The ketosteroid isomerase-like protein from Tumebacillus offers a site that mixes oil and charge. Phenylalanines, methionines and other nonpolar side chains, mostly on helices, lie among lysines, histidines and polar loop residues. A binder has to cover the greasy surface without stranding polar groups away from water.

Target sequence: MQHPNEQLLAKFYTAFQQNDYDAIAECYHEDAQFSDDMFENLRGDEVRAMWHMFTRGQASDKKMTFQVIDADDHRGRGRWHIDYHFSVTGRPIHNDIESEFRFVDGKIISHHDSFDFGRWTRQAFGFKGIFMVLGPIRSKVQQKIRETLQAHHVKNAEAVRVKAT

Starting design, a 75-residue helical minibinder: MSKEEEDAYIEFRIFELSTALILIDASMEFVEEMRKSNPANSKILAEIAEELSEYKSTVESALNALIEYRERRNQ

Predicted starting complex, target first:
């Protein structure tokens, strides 16, 4: 018998595959945390802003597949593969991501994705990507990306408040 | 394409260009550190830095143009 949290993860990945932001948001607890090799410790509205950007802003050439590995009352695992083009360089990306989840009350409360960042940078930038994999450089990149997303979130939150009033 | 979809597309492109700039800047810093410690390889490291600088110029121009476009749309 399939665990409800396995069904939740299948719903989440299917929603991402279909660029269905509203369905993705329904899968998350309102105080959820997300992190991966680029985004460090996004919380709440920051998580929603990221998924809004990736589902409504990403080019239509993405092809995504997934597998729910397992889940219980507290934890879940999945993996997914995505093919797309990095628009800055036009180079093809073939990325493989491992996902770890935690659940509260049938919602995702914590979501960590990991992938081979060095492989991604080599695909995205070619031979220059070799220089982008060092640990101190990665930490600086993660901090700057978080600052950039936070600026994006402030603008989106203001636009949402205006619509709601 | 709806305005909402176009707005999201613009924000995604700004995110991608900003991310690329961060990666390019970090790479240029690392190449300069390597040049200081590897004088025997200074020529090839300078060529790499020049290519990174050309990428930076291109990405900065695209990013600035897109930010300006977004600001005009919000007026």
């Amino acid at each position: 018998m399939q665990h409800p949290n396995e069904q939740l993860l299948a719903k989440f990945y299917t929603a991402f595959q279909q660029n269905d932001y509203d369905a993705i948001a329904e899968c998350y607890h309102e105080d959820a945390q997300f992190s991966d090799d680029m985004f460090e410790n996004l919380r709440g509205d920051e998580v929603r802003a990221m998924w809004h950007m990736f589902t409504r802003g990403q080019a239509s050439d993405k092809k995504m597949t997934f597998q729910v590995i397992d889940a219980d009352d507290h934890r879940g695992r999945g993996r997914w593969h995505i093919d797309y083009h990095f628009s800055v360089t036009g180079r093809p990306i073939h990325n493989d991501i491992e996902s770890e989840f935690r659940f509260v009350d049938g919602k995702i409360i914590s979501h960590h994705d990991s992938f081979d960042f060095g492989r991604w940078t080599r695909q995205a930038f070619g031979f220059k990507g070799i220089f982008m994999v060092l640990g101190p450089i990665r930490s600086k990149v993660q901090q700057k990306i978080r600052e950039t997303l936070q600026a994006h979130h402030v603008k989106n939150a203001e636009a949402v408040r205006v619509k709601a009033t | 394409m709806s305005k909402e979809e176009e707005d999201a597309y613009i924000e995604f492109r700004i995110f991608e260009l900003s991310t690329a700039l961060i990666l390019i800047d970090a790479s240029m810093e690392f190449v300069e550190e390597m040049r200081k410690s590897n004088p025997a390889n200074s020529k090839i490291l300078a060529e790499i830095a020049e290519e990174l600088s050309e990428y930076k110029s291109t990405v900065e121009s695209a990013l600035n143009a897109l930010i300006e476009y977004r600001e005009r749309r919000n007026q």

Nothing here has been tested at the bench; all structures and binding outcomes are computed. The starting design is the current lead until a mutant displaces it.

## Positions 20 and 51

The A20Y, E51L mutant is predicted to lower affinity. In the current lead, Ala20 on the first helix rests against target Val88, and Glu51 on the second forms a salt bridge with target Lys128. The mutant cannot be placed reliably. Tyrosine may crowd the loop and leucine cannot pair with a charge, but their effects are not separable.

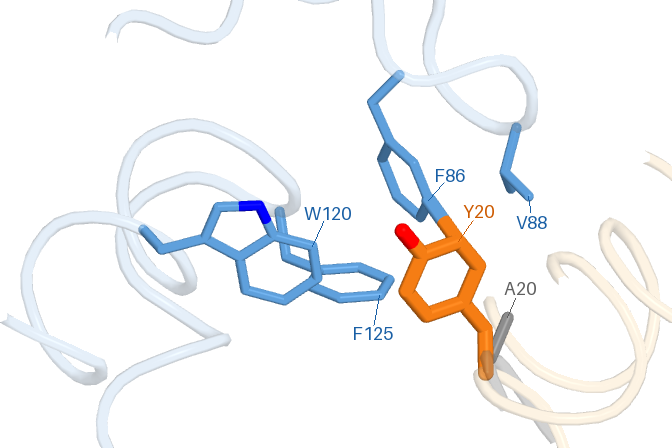
A20Y near target Val88 and Phe125, with the old side chain gray, the new one orange and target residues blue. Here and below, any dashes link polar atoms that lie close in one sampled model; the text follows the consensus of the predictions, so the two can differ.

## Position 16

When E16R is modeled, the complex is destabilized. The binder's Glu16 hydrogen-bonds to Ser87 in a target loop, and with arginine the binding mode becomes uncertain. The loop probably needs a hydrogen-bond acceptor here, which arginine cannot supply.

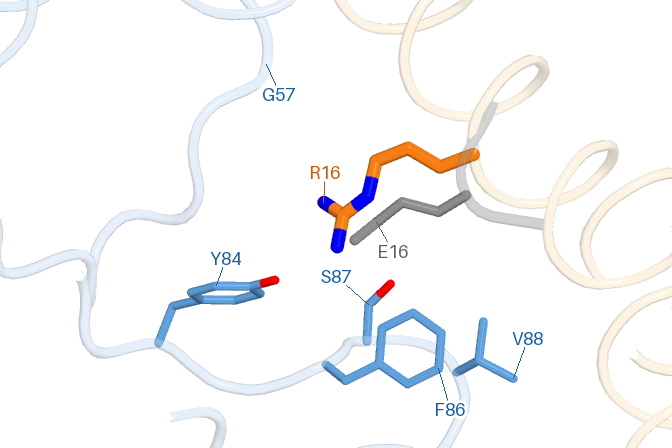
E16R beside target Phe86, Ser87 and Val88.

## Positions 20 and 24

Were the binder to take on A20M and I24W, the expected result would be a loss of binding. Ala20 sits against target Val88, while Ile24 only grazes target Phe125 and Met132. No dependable arrangement emerges for the mutant. Both replacements add bulk, and either could hold the first helix off the surface.

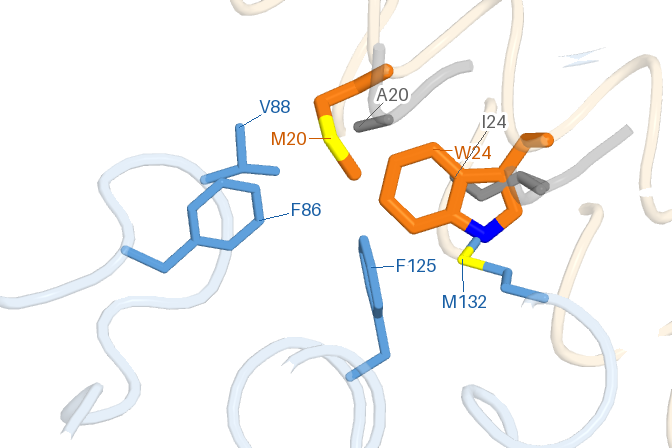
A20M and I24W with target Val88, Phe125 and Met132.

## Position 51

E51F is predicted to leave the binder sticking about as before. Phenylalanine still lies against target Lys128, but the salt bridge goes, as does the contact from binder Leu52. That charge pair seems to contribute little, as is common where water competes for both partners.

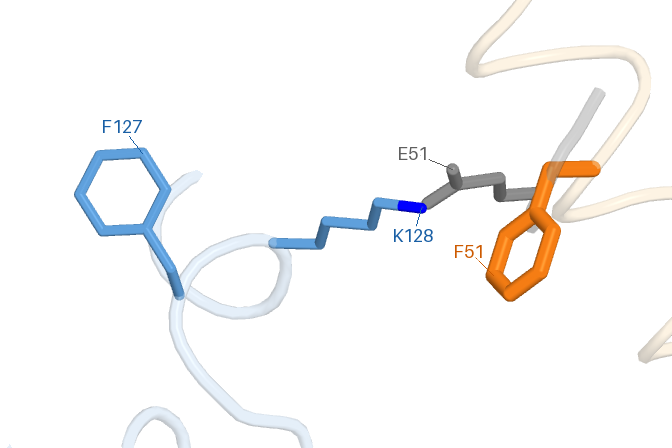
E51F beside target Phe127 and Lys128.

## Positions 20 and 23

The A20L, L23A mutant is computed to be affinity-lowering, and its placement is unresolved. Leucine enlarges the side chain facing target Val88, while alanine removes most of Leu23's reach toward target Trp120, Phe125, Met132 and Val141. Crowding, a hydrophobic cavity or both could be responsible.

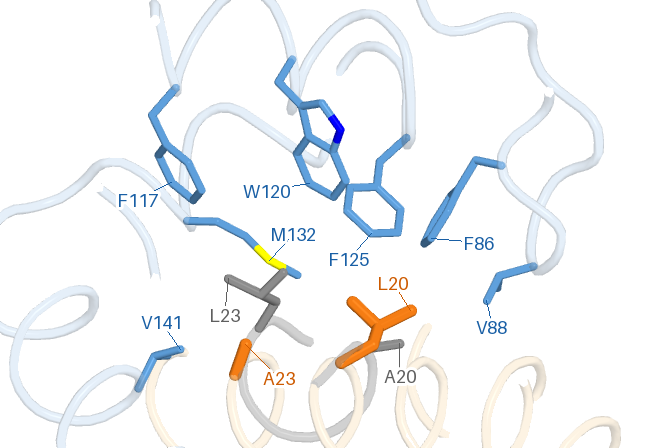
L23A and A20L among target Val88, Trp120, Phe125 and Met132.

## Position 51 again

Modeling E51D leaves the complex essentially unaffected. Aspartate keeps the charge but is shorter, so it only brushes target Lys128 and forms no salt bridge. Together with E51F, this suggests that the pairing is dispensable.

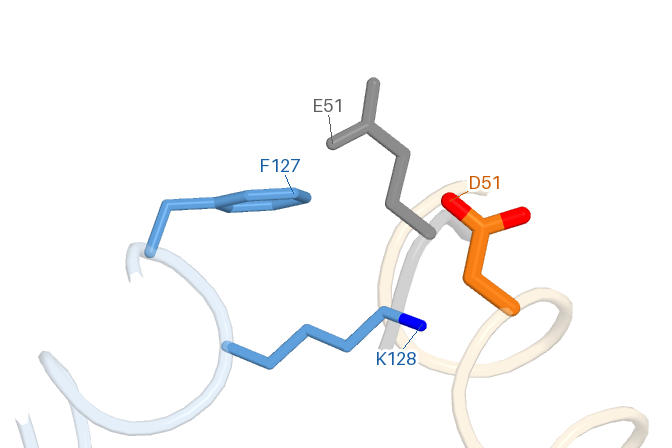
E51D near target Phe127 and Lys128.

## Position 12

With F12R, no real change in binding would be expected. The binder's Phe12 covers target Met53, Phe54, Gly57 and Gln58; arginine keeps Met53 and Phe54, plausibly through its aliphatic stem. Binder Phe15 gains target Leu149, while binder Arg13 loses its hydrogen bond to target Ser87. An aromatic ring appears optional here.

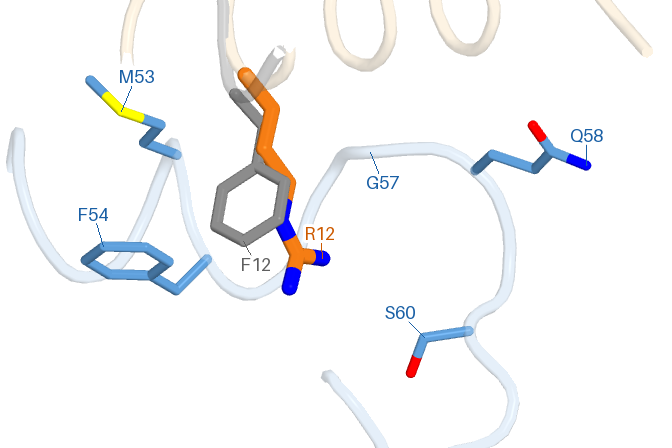
F12R with target Met53, Phe54, Gly57 and Gln58.

## Position 8

Put simply, A8Q makes little difference to predicted binding. Glutamine leans on target Arg56, as alanine does. Binder Phe15 picks up target Leu149, while the salt bridge from binder Glu4 to Arg56 and the packing of binder Glu11 and Ala26 drop away. There seems to be room for a longer side chain.

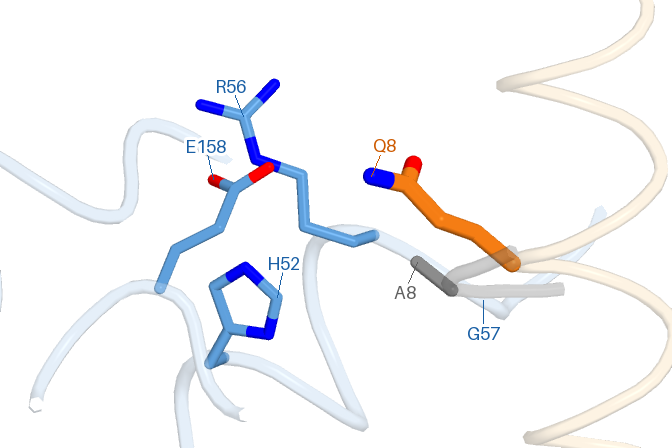
A8Q near target His52 and Arg56.

## Position 22

The I22L mutant is predicted to lower affinity. The binder's Ile22 fits against Val141 and Lys144 on a target helix, and leucine yields no trustworthy complex. Since the two are isomers, the likely issue is shape: isoleucine branches closer to the backbone.

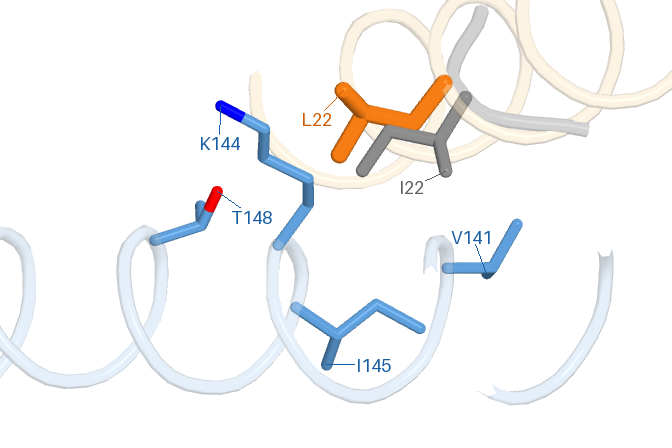
I22L against target Val141, Lys144 and Ile145.

## Position 9

When Y9R is modeled, the complex is stabilized, and this mutant becomes the current lead. Tyrosine scarcely reaches target Gly57, whereas arginine settles against it, perhaps because a flexible chain can approach the exposed backbone more closely. Binder Phe15 trades target Phe54 for Leu149, and the binder's Glu4 and Ser27 lose their links to target Arg56 and Met132. These mixed shifts explain the gain only partly.

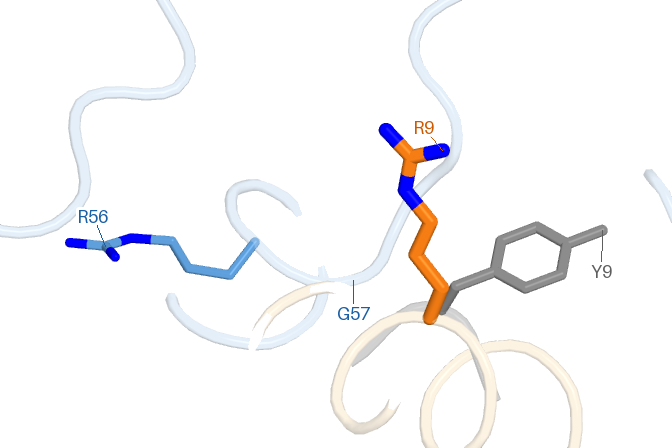
Y9R beside target Arg56 and Gly57.

## Position 14

Adding I14N would be expected to weaken binding. In the current lead, Ile14 lies against target His152; the smaller, polar asparagine keeps no lasting contact. Binder Phe15 and Thr19 also let go of Thr148 and Ile145 on that same target helix. Restored contacts with target Phe54 and Met132 apparently do not compensate.

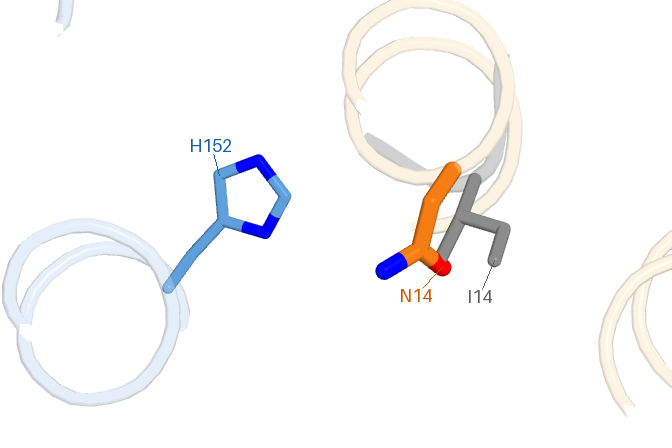
I14N opposite target His152.

## Position 9 again

R9K leaves the binder sticking about as tightly in the prediction. Lysine meets target Gly57 as arginine does, although binder Tyr55 loses target Thr89. A long, flexible cation seems sufficient, and the current lead keeps Arg9.

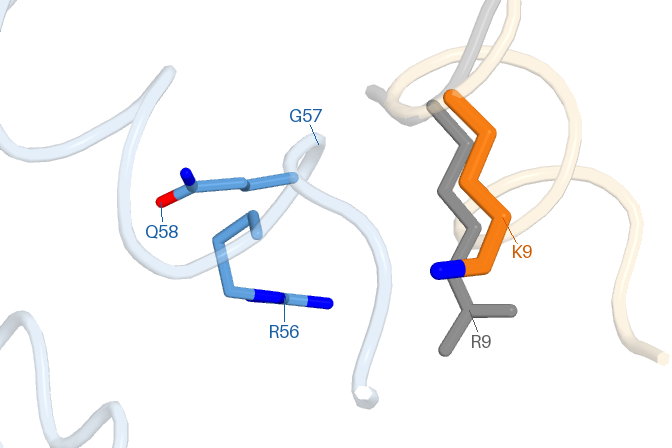
R9K with target Arg56, Gly57 and Gln58.

## Positions 14 and 55

The I14H, Y55V mutant is computed to preserve affinity. Histidine maintains the contact with target His152 that asparagine gives up, so coverage may matter more than strict hydrophobicity. On the second helix, valine touches target Lys128 in place of tyrosine's Thr89 and Phe125, and binder Phe15 loses target Leu149. The replacements could be offsetting each other.

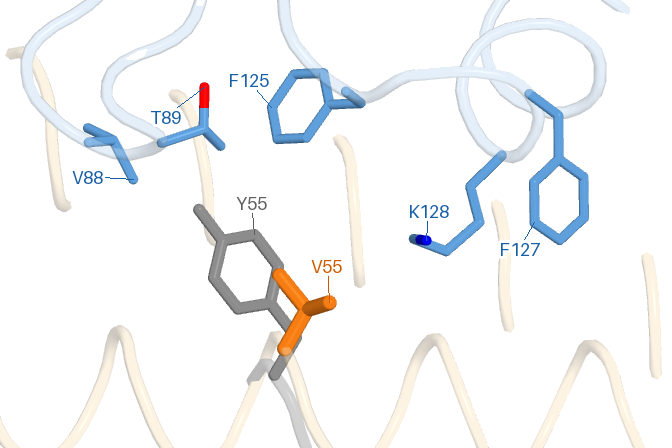
Y55V near target Thr89, Phe125 and Lys128.

## Position 11

When E11K is modeled, the complex is strongly destabilized and has no well-defined geometry. The binder's Glu11 hydrogen-bonds to target His152, with target Lys155 nearby. Reversing the charge probably both removes an acceptor and introduces repulsion.

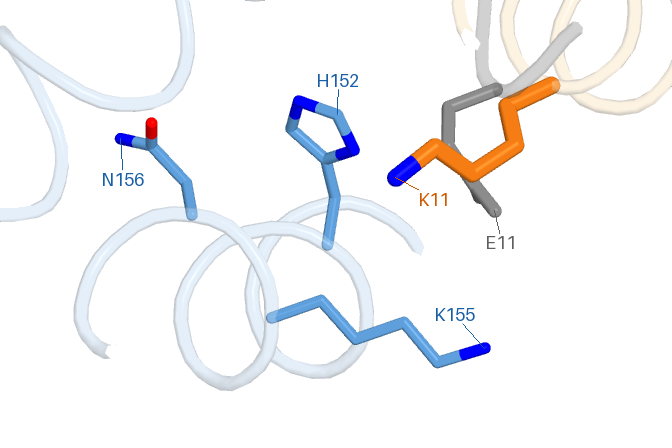
E11K facing target His152, Lys155 and Asn156.

## Position 23

Were the binder to take on L23Q, a large loss of binding would be expected. The current lead's Leu23 nestles among target Phe117, Trp120, Phe125 and Met132. Glutamine only skims this pocket, and binder Phe15 loses target Ile145. An amide likely pays to shed water here and finds no polar partner in return.

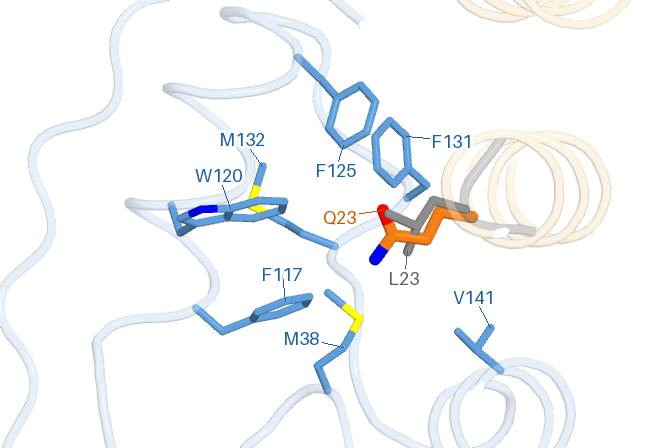
L23Q among target Phe117, Trp120, Phe125 and Met132.

## Position 23 again

L23F is predicted to make the binder stick less tightly. Phenylalanine keeps leucine's partners and adds target Val141 and Ile145, but binder Tyr55 parts from target Thr89 and Phe125. The ring may overfill the pocket and shift the binder, so touching more residues need not mean fitting better.

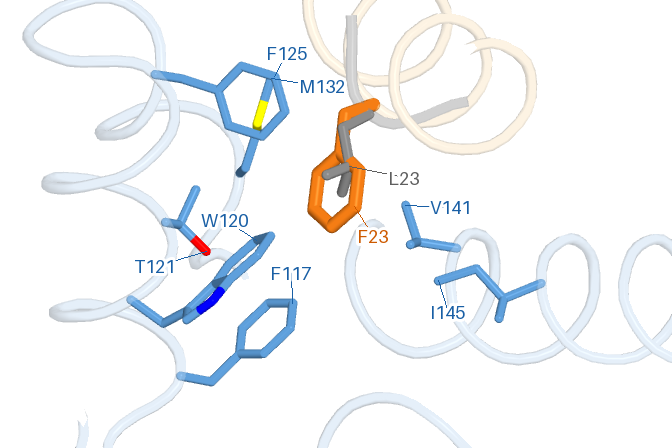
L23F with target Phe117, Trp120, Phe125, Val141 and Ile145.

## Position 17

The L17H mutant is predicted to enhance affinity greatly and becomes the current lead. Histidine rests on target Val88, as leucine does, and the visible changes lie around it. Binder Glu16 gains target Phe86, binder Val59 reaches Val88, and binder Tyr55 exchanges target Thr89 for Lys128. A flat, partly polar ring may let the loop seat better against both helices, though the contacts do not fully account for so large an effect.

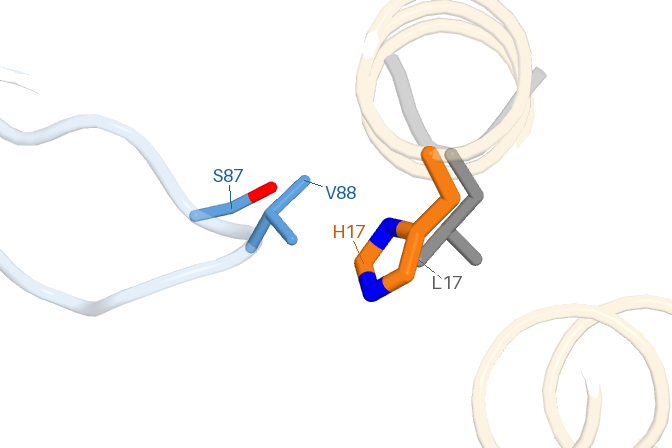
L17H beside target Ser87 and Val88.

## Positions 8 and 55

Modeling A8Y with Y55F stabilizes the complex, and both are carried forward. Tyr8 retains alanine's contact with target Arg56 and extends to His52, partners that suit an aromatic face. Phe55 keeps target Phe125 and Lys128 and regains Thr89, perhaps fitting closer without the hydroxyl. Neither replacement is tested alone, so the credit belongs to the pair.

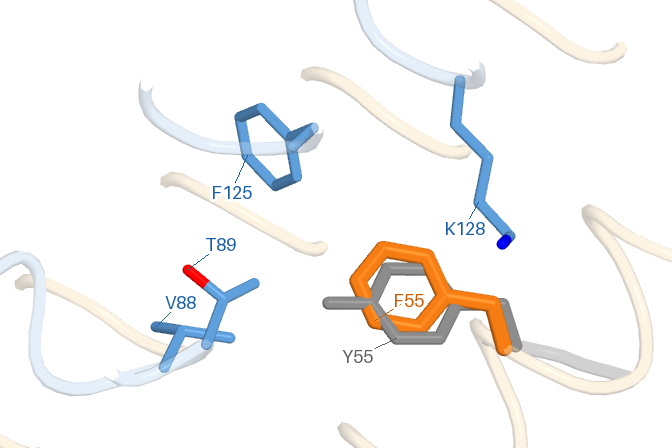
Y55F with target Val88, Thr89, Phe125 and Lys128.

## The resulting design

The best design combines A8Y, Y9R, L17H and Y55F. It is predicted to bind far better than the start, with a confidently modeled interface.

Final sequence: MSKEEEDYRIEFRIFEHSTALILIDASMEFVEEMRKSNPANSKILAEIAEELSEFKSTVESALNALIEYRERRNQ

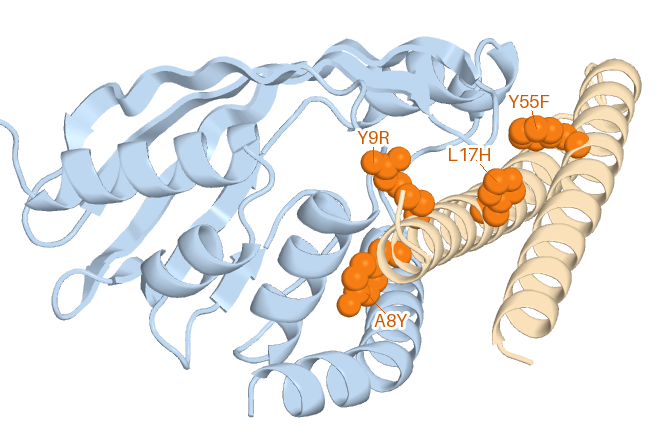
The final complex, with the target pale blue, the binder pale orange and side chains that differ from the start as orange spheres.

## What the target wants

The predictions favor a first helix with closely fitted nonpolar side chains: Leu23 in the aromatic pocket, Ile22 against target Val141, and Phe15, never varied, spanning target Phe39, Met53 and Ile145. Position 14 seems to need enough side chain to cover target His152.

On the polar side, they favor glutamate at 11, near target His152 and Lys155, and at 16, where it bonds to the side chain and backbone of target Ser87. Histidine at 17 suits the Val88 loop, and arginine or lysine at 9 suits target Gly57. Tyr8 and Phe55 help as a pair, while positions 12 and 51 tolerate the changes tried.

The predictions argue against positive charge at 11 or 16, glutamine or phenylalanine at 23, leucine at 22 and asparagine at 14. Keeping Ala20 small is prudent, although each larger residue there comes with a second replacement that could explain the predicted loss.